Side-chain changes in a minibinder against RNA polymerase subunit 8B

The target was subunit 8B of DNA-directed RNA polymerases II, IV and V, from Fabaceae.

Target sequence: MSEFLFDDIFKVEEVDPDGKKYDKVSRIVAKSEKCDMYMLLDLHTELYPLNKNERFLMVLSPSLVLNTKDGKVSIQEKFEYIMHGRLYNITQEGSEDENEVEVYASFGGLQMMLRGNSSHCLKFVMDQNMFLLLRKIES

Starting binder sequence: LNRRGEKYLFFFYEDGGAIIVSARELSPALIEKTKREYDAYVLSARSDHSGLTERRFEVAKEFLGL

Here is the predicted structure of the unmutated complex.
């Protein structure tokens, strides 16, 4: 499975925490369920609404085609909202015992910040072009 | 090829980035509003792609499996 840079299920905790600046774009605050990652994400919520308490799968991948034991598999059809952009900053936060990182990407100016334990961020590479892929999850 | 007829709304940015949203759950009115407000296209594997720049076609090509 693990040719993704990152994948987890997130739950929306807040929408536009600093107030809405644009009619068509919102910033969401979300927390991931397996890796306990904190995320700020800008997206086109007019086209892809996300509300507090909704859950979604997020994948970060350098490619839409995965190499598997059974050959190549395209993934884009499994997702509902996709952005293509670039990882532009990775920062280490805190001491070695905390091992916290912040990862920043831009998708045509829409920002992502992902923060959490570095053990979940080992595949990120500075200046990596990548896809961010979302799909809503029902409980 | 297996995904004939699936349509997507593509937003292209000048820096080469794109946003791609499945058009299946979008109303026709919202699609048309978006096309008026953005440099956006409704594309599928079977649609006419001749209106795209070379760079934009390469993004669409990768996405649509062309």

All structures and effects described here were computed, and none was measured by experiment.

Mutant 1. With binder Phe63 changed to Trp, predicted affinity was lower than that of the starting design. From the second helix, Phe63 had rested against target Leu64, Gln76 and Ile82, with its backbone hydrogen-bonded to Gln76. The mutant could not be placed reliably, perhaps because the larger indole did not fit there.

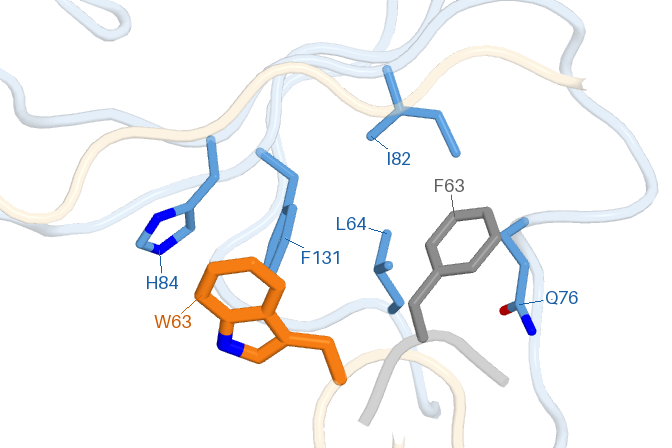
Binder Phe63 to Trp near target Leu64, Gln76 and Ile82, with the old side chain gray, the new one orange and target residues blue. The close-ups each come from a single predicted structure, whose polar contacts are dashed; the text follows the consensus of the predictions, so the two can differ.

Mutant 2. Changing binder Phe63 to Val tightened the predicted grip. Valine kept the contact with target Leu64 and the backbone bond to Gln76, but gave up packing against Gln76 and Ile82. Binder Val21, Val59 and Glu62 gained contacts with target Leu47, His84 and Leu64, respectively, suggesting that a smaller side chain let the binder settle more snugly. This became the running best.

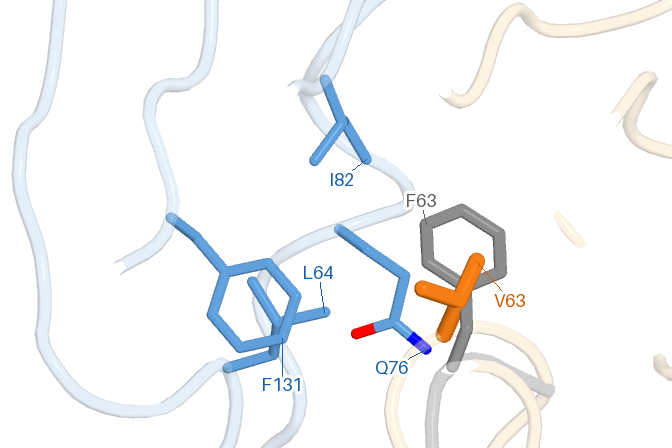
Binder Phe63 to Val, with target Leu64, Gln76, Ile82 and Phe131.

Mutant 3. According to the prediction, the Ile19 to Gly mutant bound far worse than the running best. Ile19, on the binder's second strand, had nestled among target His44, Tyr81, Met83, Phe107 and Leu110. No dependable complex emerged with glycine, which probably left this largely hydrophobic patch unfilled and made the strand more flexible.

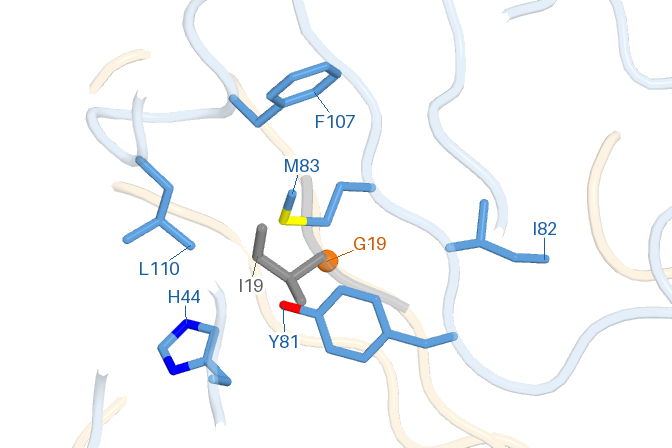
Binder Ile19 to Gly, with target His44, Tyr81, Met83, Phe107 and Leu110.

Mutant 4. The binder changes Asn2 to Ser, Ala18 to Val and Tyr38 to Asp badly hurt predicted binding. Asn2 had touched target Glu77, Ala18 had paired with the backbone of target His84, and Tyr38 had lain against target Lys24 and His44. The mutant's placement was uncertain, and the loss could not be assigned to any one change.

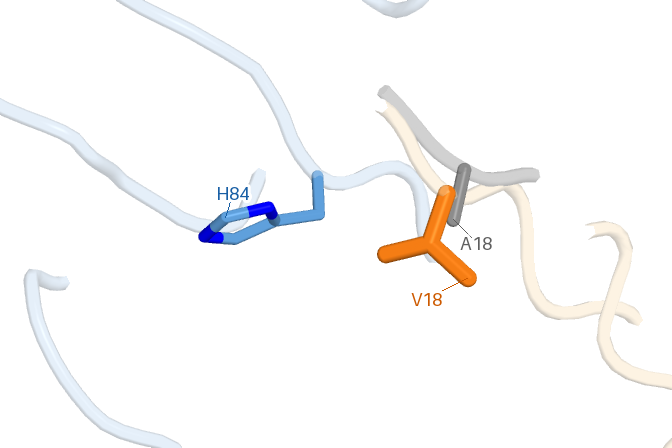
Binder Ala18 to Val, with target His84.

Mutant 5. For binder Ser22 to Pro, predicted affinity was far higher than that of the running best. Serine, on the second strand, had made a backbone hydrogen bond with target Glu80, whereas proline, which lacks an amide hydrogen, leaned against that residue. Binder Ile19 lost target Leu110, and binder Glu25 came near the like-charged target Glu80. These contacts did not explain the gain, though proline may have stiffened the backbone in a useful shape. The change was carried forward.

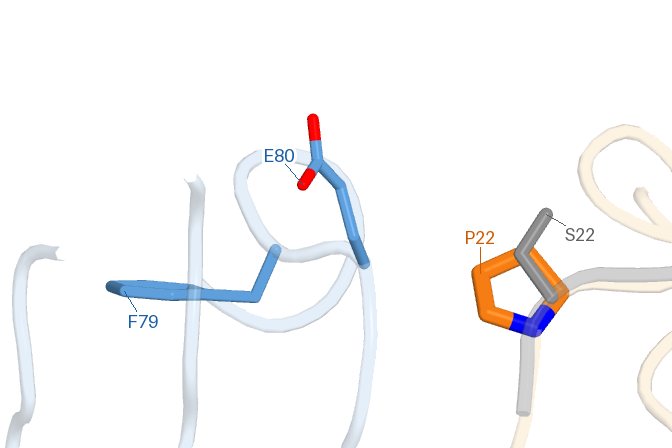
Binder Ser22 to Pro, with target Phe79 and Glu80.

Mutant 6. The binder was altered by Ile19 to Tyr, Ile20 to Val and Glu37 to Trp, and its modelled grip loosened greatly. Ile19 had sat against target His44, Tyr81 and Met83, Ile20 had paired with target Ile82, and Glu37 had formed a salt bridge with target Lys24. Crowding at position 19 or the lost charge could have contributed, but there was no trustworthy structure to check.

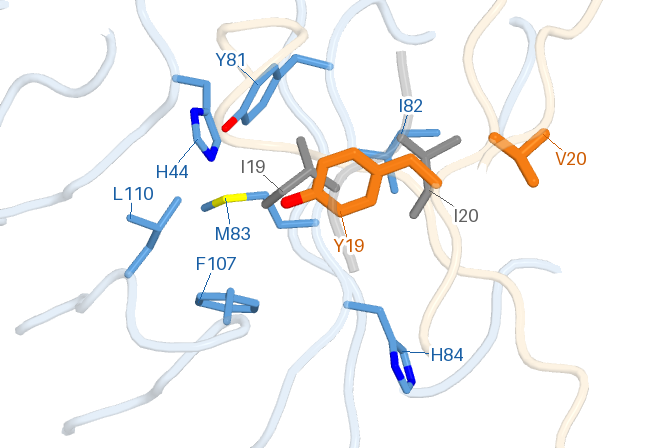
Binder Ile19 to Tyr and Ile20 to Val, overlaid on the earlier design's pose, with target His44, Tyr81, Ile82 and Met83.

Mutant 7. The Phe11 to Val mutant was predicted to bind far worse than the running best. From the binder's first strand, the ring had reached target His44 and Leu47. With valine, no convincing binding arrangement was found, suggesting that this version of the binder depended on the ring.

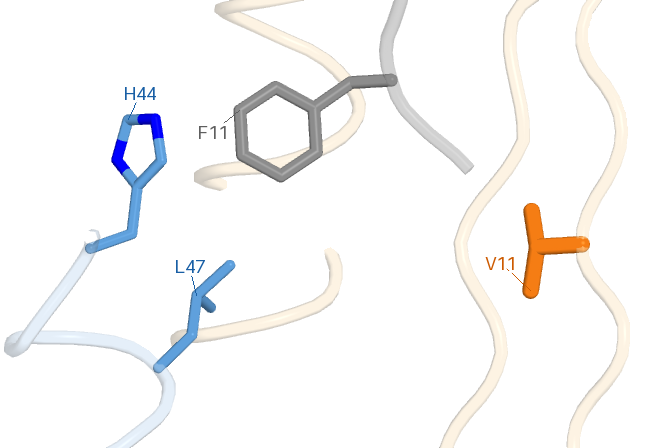
Binder Phe11 to Val, overlaid on the earlier design's pose, with target His44 and Leu47.

Mutant 8. Together, the binder changes Arg4 to Gln, Tyr8 to Phe and Tyr13 to Met helped predicted binding. Position 4 had no lasting target contact before or after, while Phe8 met target Gln76 more fully than tyrosine had. Met13, on the first strand, gave up a hydrogen bond to target His44 but stayed against Gly108. Binder Leu9 and Glu25 also gained packing with target Leu47 and Glu80, respectively. No change could be credited alone, and all three entered the running best.

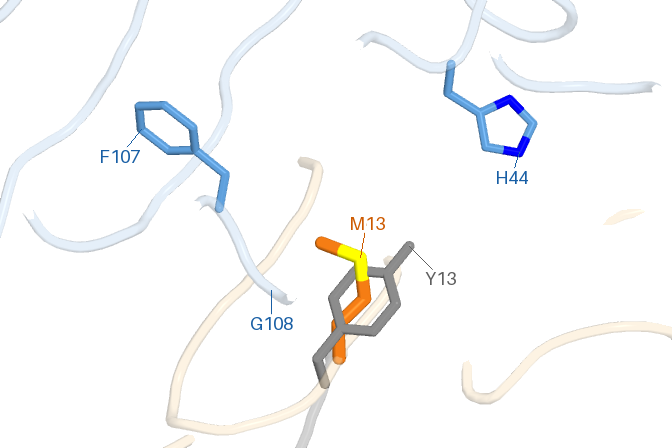
Binder Tyr13 to Met, with target His44, Phe107 and Gly108.

Mutant 9. With binder Glu25 changed to Leu, computed affinity was similar to that of the running best. This loop position still touched target Glu80 and no longer set a negative charge beside it. However, binder Arg24 lost its hydrogen bond to the backbone of target Glu77, possibly cancelling the benefit. The running best stood.

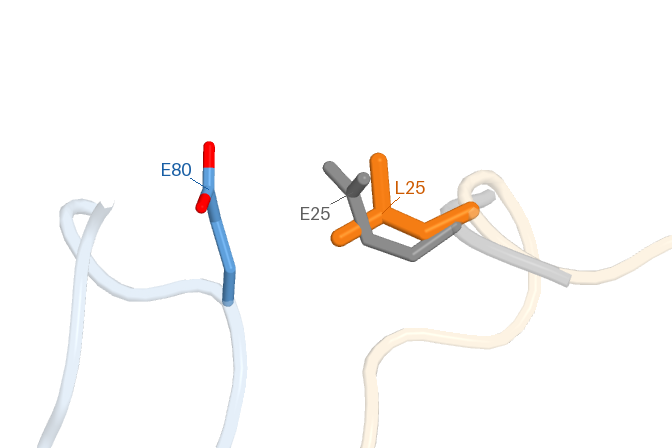
Binder Glu25 to Leu, with target Glu80.

Mutant 10. Altering the binder by Phe8 to Tyr, Phe11 to Val and Glu25 to Leu tightened its predicted grip. Tyr8 only grazed target Gln76 and Glu77, Val11 lost target His44 and scarcely reached Leu47, and Leu25 behaved as in mutant 9. Meanwhile, binder Arg3 gained a salt bridge with target Glu77, and binder Tyr38 gained packing and a hydrogen bond with target His44. Tyr38 may thus have compensated for the ring whose removal was so costly in mutant 7, a reminder that a change's effect depends on its surroundings. This became the running best.

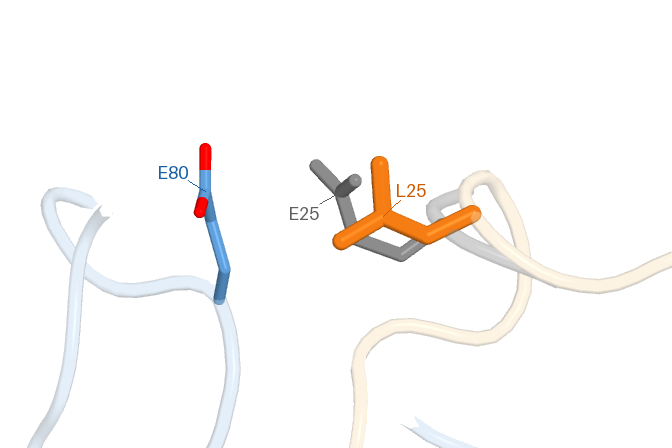
Binder Glu25 to Leu, shown beside target Glu80.

Mutant 11. In the prediction, the binder with Leu64 changed to Arg bound far worse than the running best. This second-helix leucine had only brushed target Gln76, and arginine found no stable partner. The binder shifted, gaining contacts with target Gln76 and Phe131 but losing others with target Leu110, His84 and the backbone of the target's own Leu64. The charge may have disturbed how the helix sat.

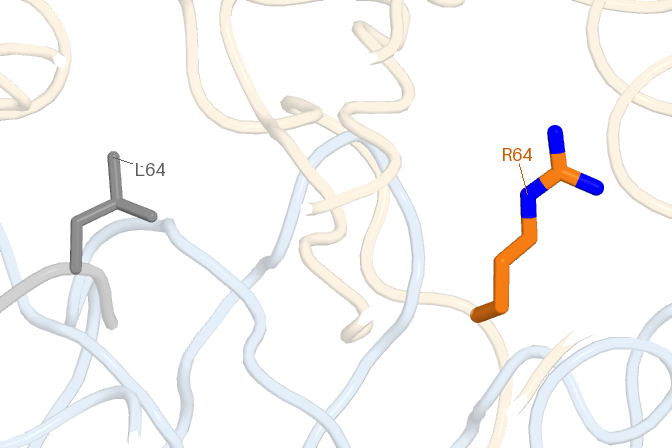
Binder Leu64 to Arg, with the old binder overlaid on the new pose and no target residue near enough to draw.

Mutant 12. The binder changes Arg3 to Lys, Met13 to Tyr and Leu30 to Ile sharply hurt modelled binding. Lys3 did not keep the salt bridge with target Glu77, Tyr13 touched target Gly108 but not Leu110, and Ile30 lost leucine's hold on target Glu46 and Leu47. The binder moved, and its Tyr38 parted from target His44. Even the conservative changes in this set failed to preserve their contacts.

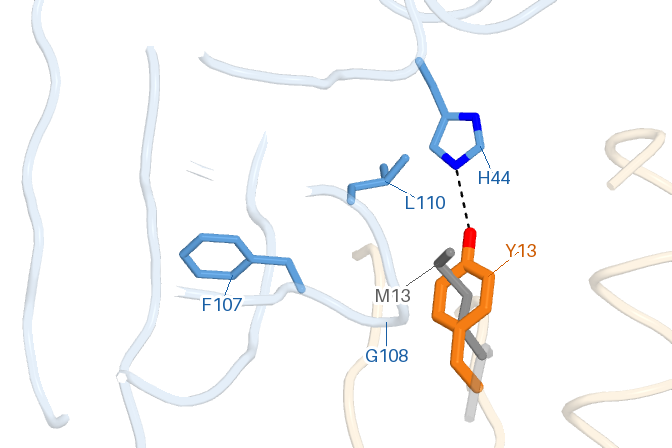
Binder Met13 to Tyr, with target His44, Phe107, Gly108 and Leu110.

Mutant 13. Binder Thr34 to Ile gave a predicted affinity close to that of the running best. From the first helix, isoleucine pressed against target Leu47, which threonine had hardly reached. Binder Leu9 lost that same partner and binder Arg3 lost target Glu77, so the exchange apparently brought no net gain. The change was not kept.

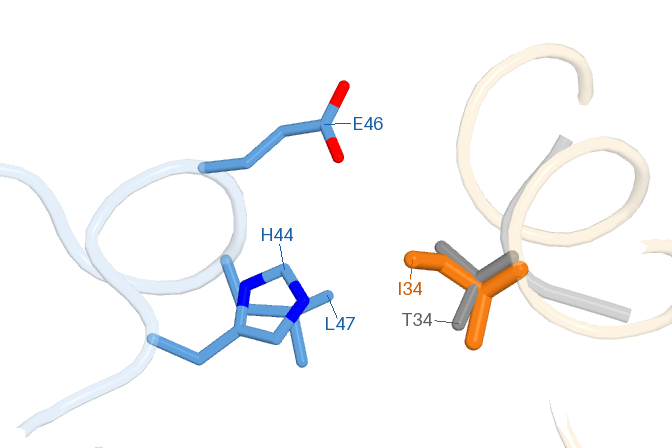
Binder Thr34 to Ile, with target His44, Glu46 and Leu47.

Mutant 14. Changing binder Val63 to Met loosened the computed grip. Methionine kept target Leu64 and restored the packing against target Gln76 and Ile82 that phenylalanine had made. Since Phe and Trp had also fared less well than Val, a compact side chain seemed to matter more here than added contact.

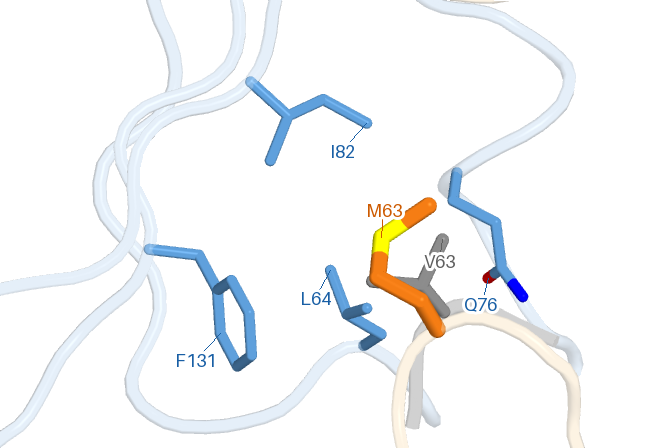
Binder Val63 to Met, with target Leu64, Gln76, Ile82 and Phe131.

Mutant 15. A binder carrying Met13 to Asn, Ala18 to Phe and Glu37 to Gln was predicted to bind far worse than the running best. Asn13 hydrogen-bonded to the backbone of target Gly108 but lost Leu110. Phe18 kept its backbone pairing with target His84 and added packing there, while neutral Gln37 gave up the salt bridge with target Lys24. The lost hydrophobic and charged contacts may have outweighed the additions.

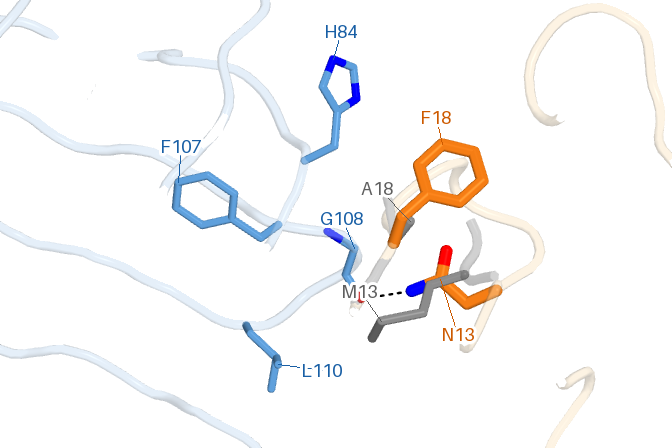
Binder Ala18 to Phe and Met13 to Asn, with target His84, Phe107, Gly108 and Leu110.

Mutant 16. The binder changes Met13 to Val, Leu25 to Met and Glu37 to Tyr greatly hurt predicted binding. Met25 reached target Tyr48 as well as Glu80, but Val13 fell short of target Leu110, and Tyr37 lay against target Lys24 without a complementary charge. Binder Arg3 also let go of target Glu77. The losses resembled those of mutant 15, though neither mutant isolated a cause.

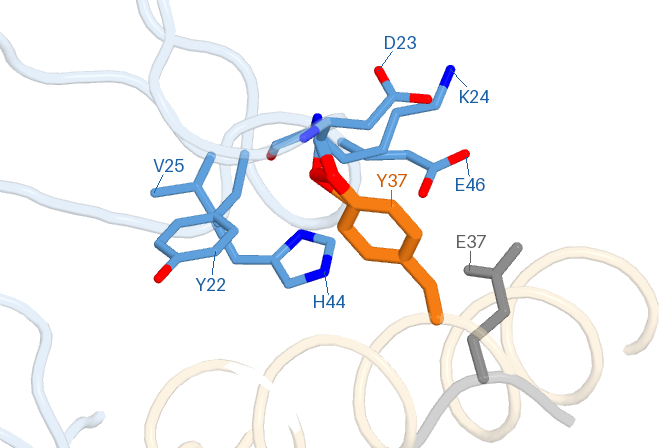
Binder Glu37 to Tyr, with target residues including Lys24, His44 and Glu46.

Mutant 17. For binder Ala18 to Ser, expected affinity was about the same as that of the running best. The bond to target His84 persisted, as it ran between backbones and needed no particular side chain. Binder Asp15 gained contact with target Gly108, while binder Gly16 lost its hydrogen bond to target His84. Alanine was retained.

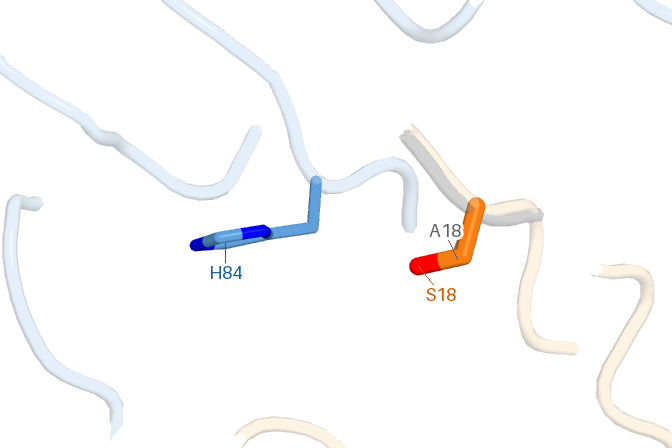
Binder Ala18 to Ser, with target His84.

Mutant 18. The binder was altered by Tyr8 to His, Gly17 to Leu and Tyr38 to Gln, and its predicted grip became much looser. Tyr8 had been marginal to the interface, Gly17 had skimmed target His84, Phe107 and Gly108, and Tyr38 had engaged target Lys24 and His44. Leucine may have lacked room, or the Tyr38 ring may have been missed, but the modelled complex was too uncertain to tell.

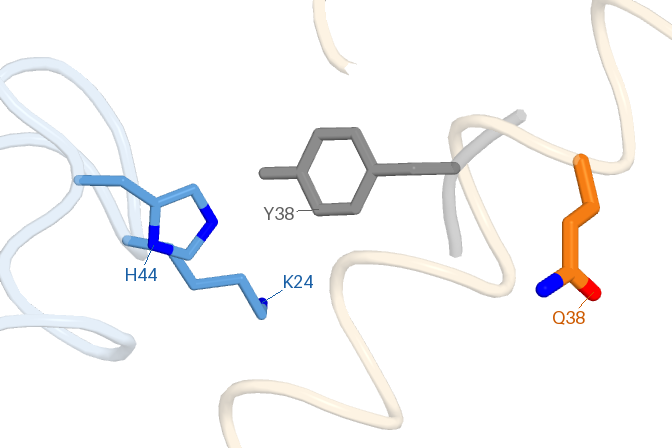
Binder Tyr38 to Gln, overlaid on the earlier design's pose, with target Lys24 and His44.

Mutant 19. According to the prediction, a binder with Ala18 to Leu, Leu30 to Phe and Tyr38 to Ser bound far worse than the running best. Leu18 and Phe30 kept their predecessors' contacts, but the short Ser38 held neither target Lys24 nor His44. Binder Leu9, Gly16 and Ile19 also lost target Leu47, His84 and Leu110, respectively. Removal of the tyrosine was a plausible cause, although added bulk at the other positions could not be excluded.

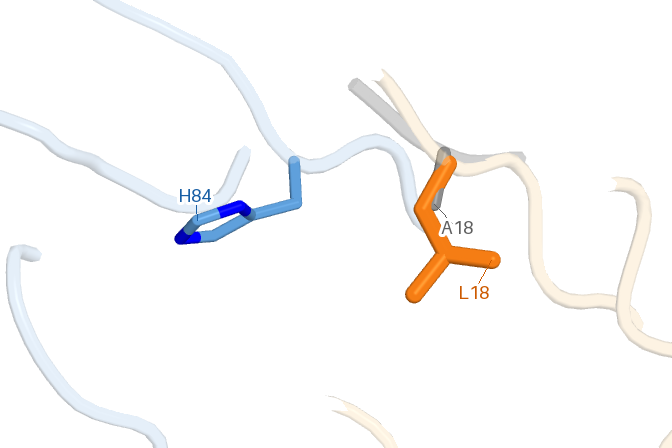
Binder Ala18 to Leu, with target His84.

The best design overall was mutant 10, which had a confidently modelled interface and was predicted to bind far better than the start. It carried Arg4 to Gln, Phe11 to Val, Tyr13 to Met, Ser22 to Pro, Glu25 to Leu and Phe63 to Val.

Final binder sequence: LNRQGEKYLFVFMEDGGAIIVPARLLSPALIEKTKREYDAYVLSARSDHSGLTERRFEVAKEVLGL

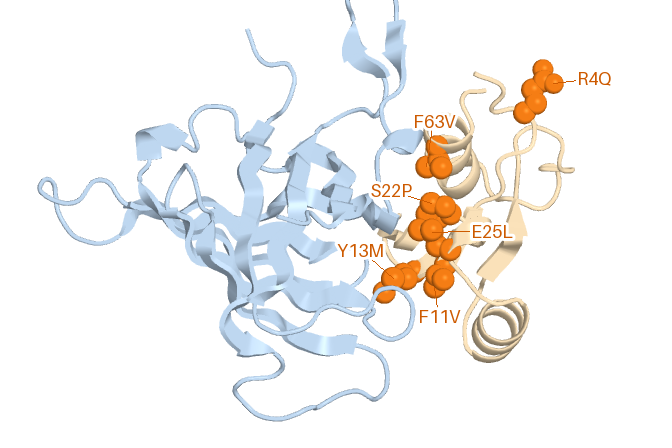
The whole final complex, with the target pale blue, the binder pale orange and side chains that differ from the start as orange spheres.

The predictions favored a binder whose second strand paired with target His84 and Ile82 through the backbone of positions 18 and 20. On that strand they favored a hydrophobic Ile19 against target His44, Tyr81 and Met83, and proline at 22 beside target Glu80. Binder Leu9, Val21, Leu26 and Leu30 gave target Leu47 a nonpolar cover, and a compact valine at 63 suited target Leu64.

With less certainty, because the evidence came from combined changes, they favored a long, flexible Met13 reaching target Leu110, an aromatic Tyr38 hydrogen-bonded to target His44, and an acidic Glu37 and basic Arg3 opposite target Lys24 and Glu77, respectively. Within the binder, they argued against bulk at 63, glycine at 19, arginine at 64, and removing the ring at 11 without compensating contacts.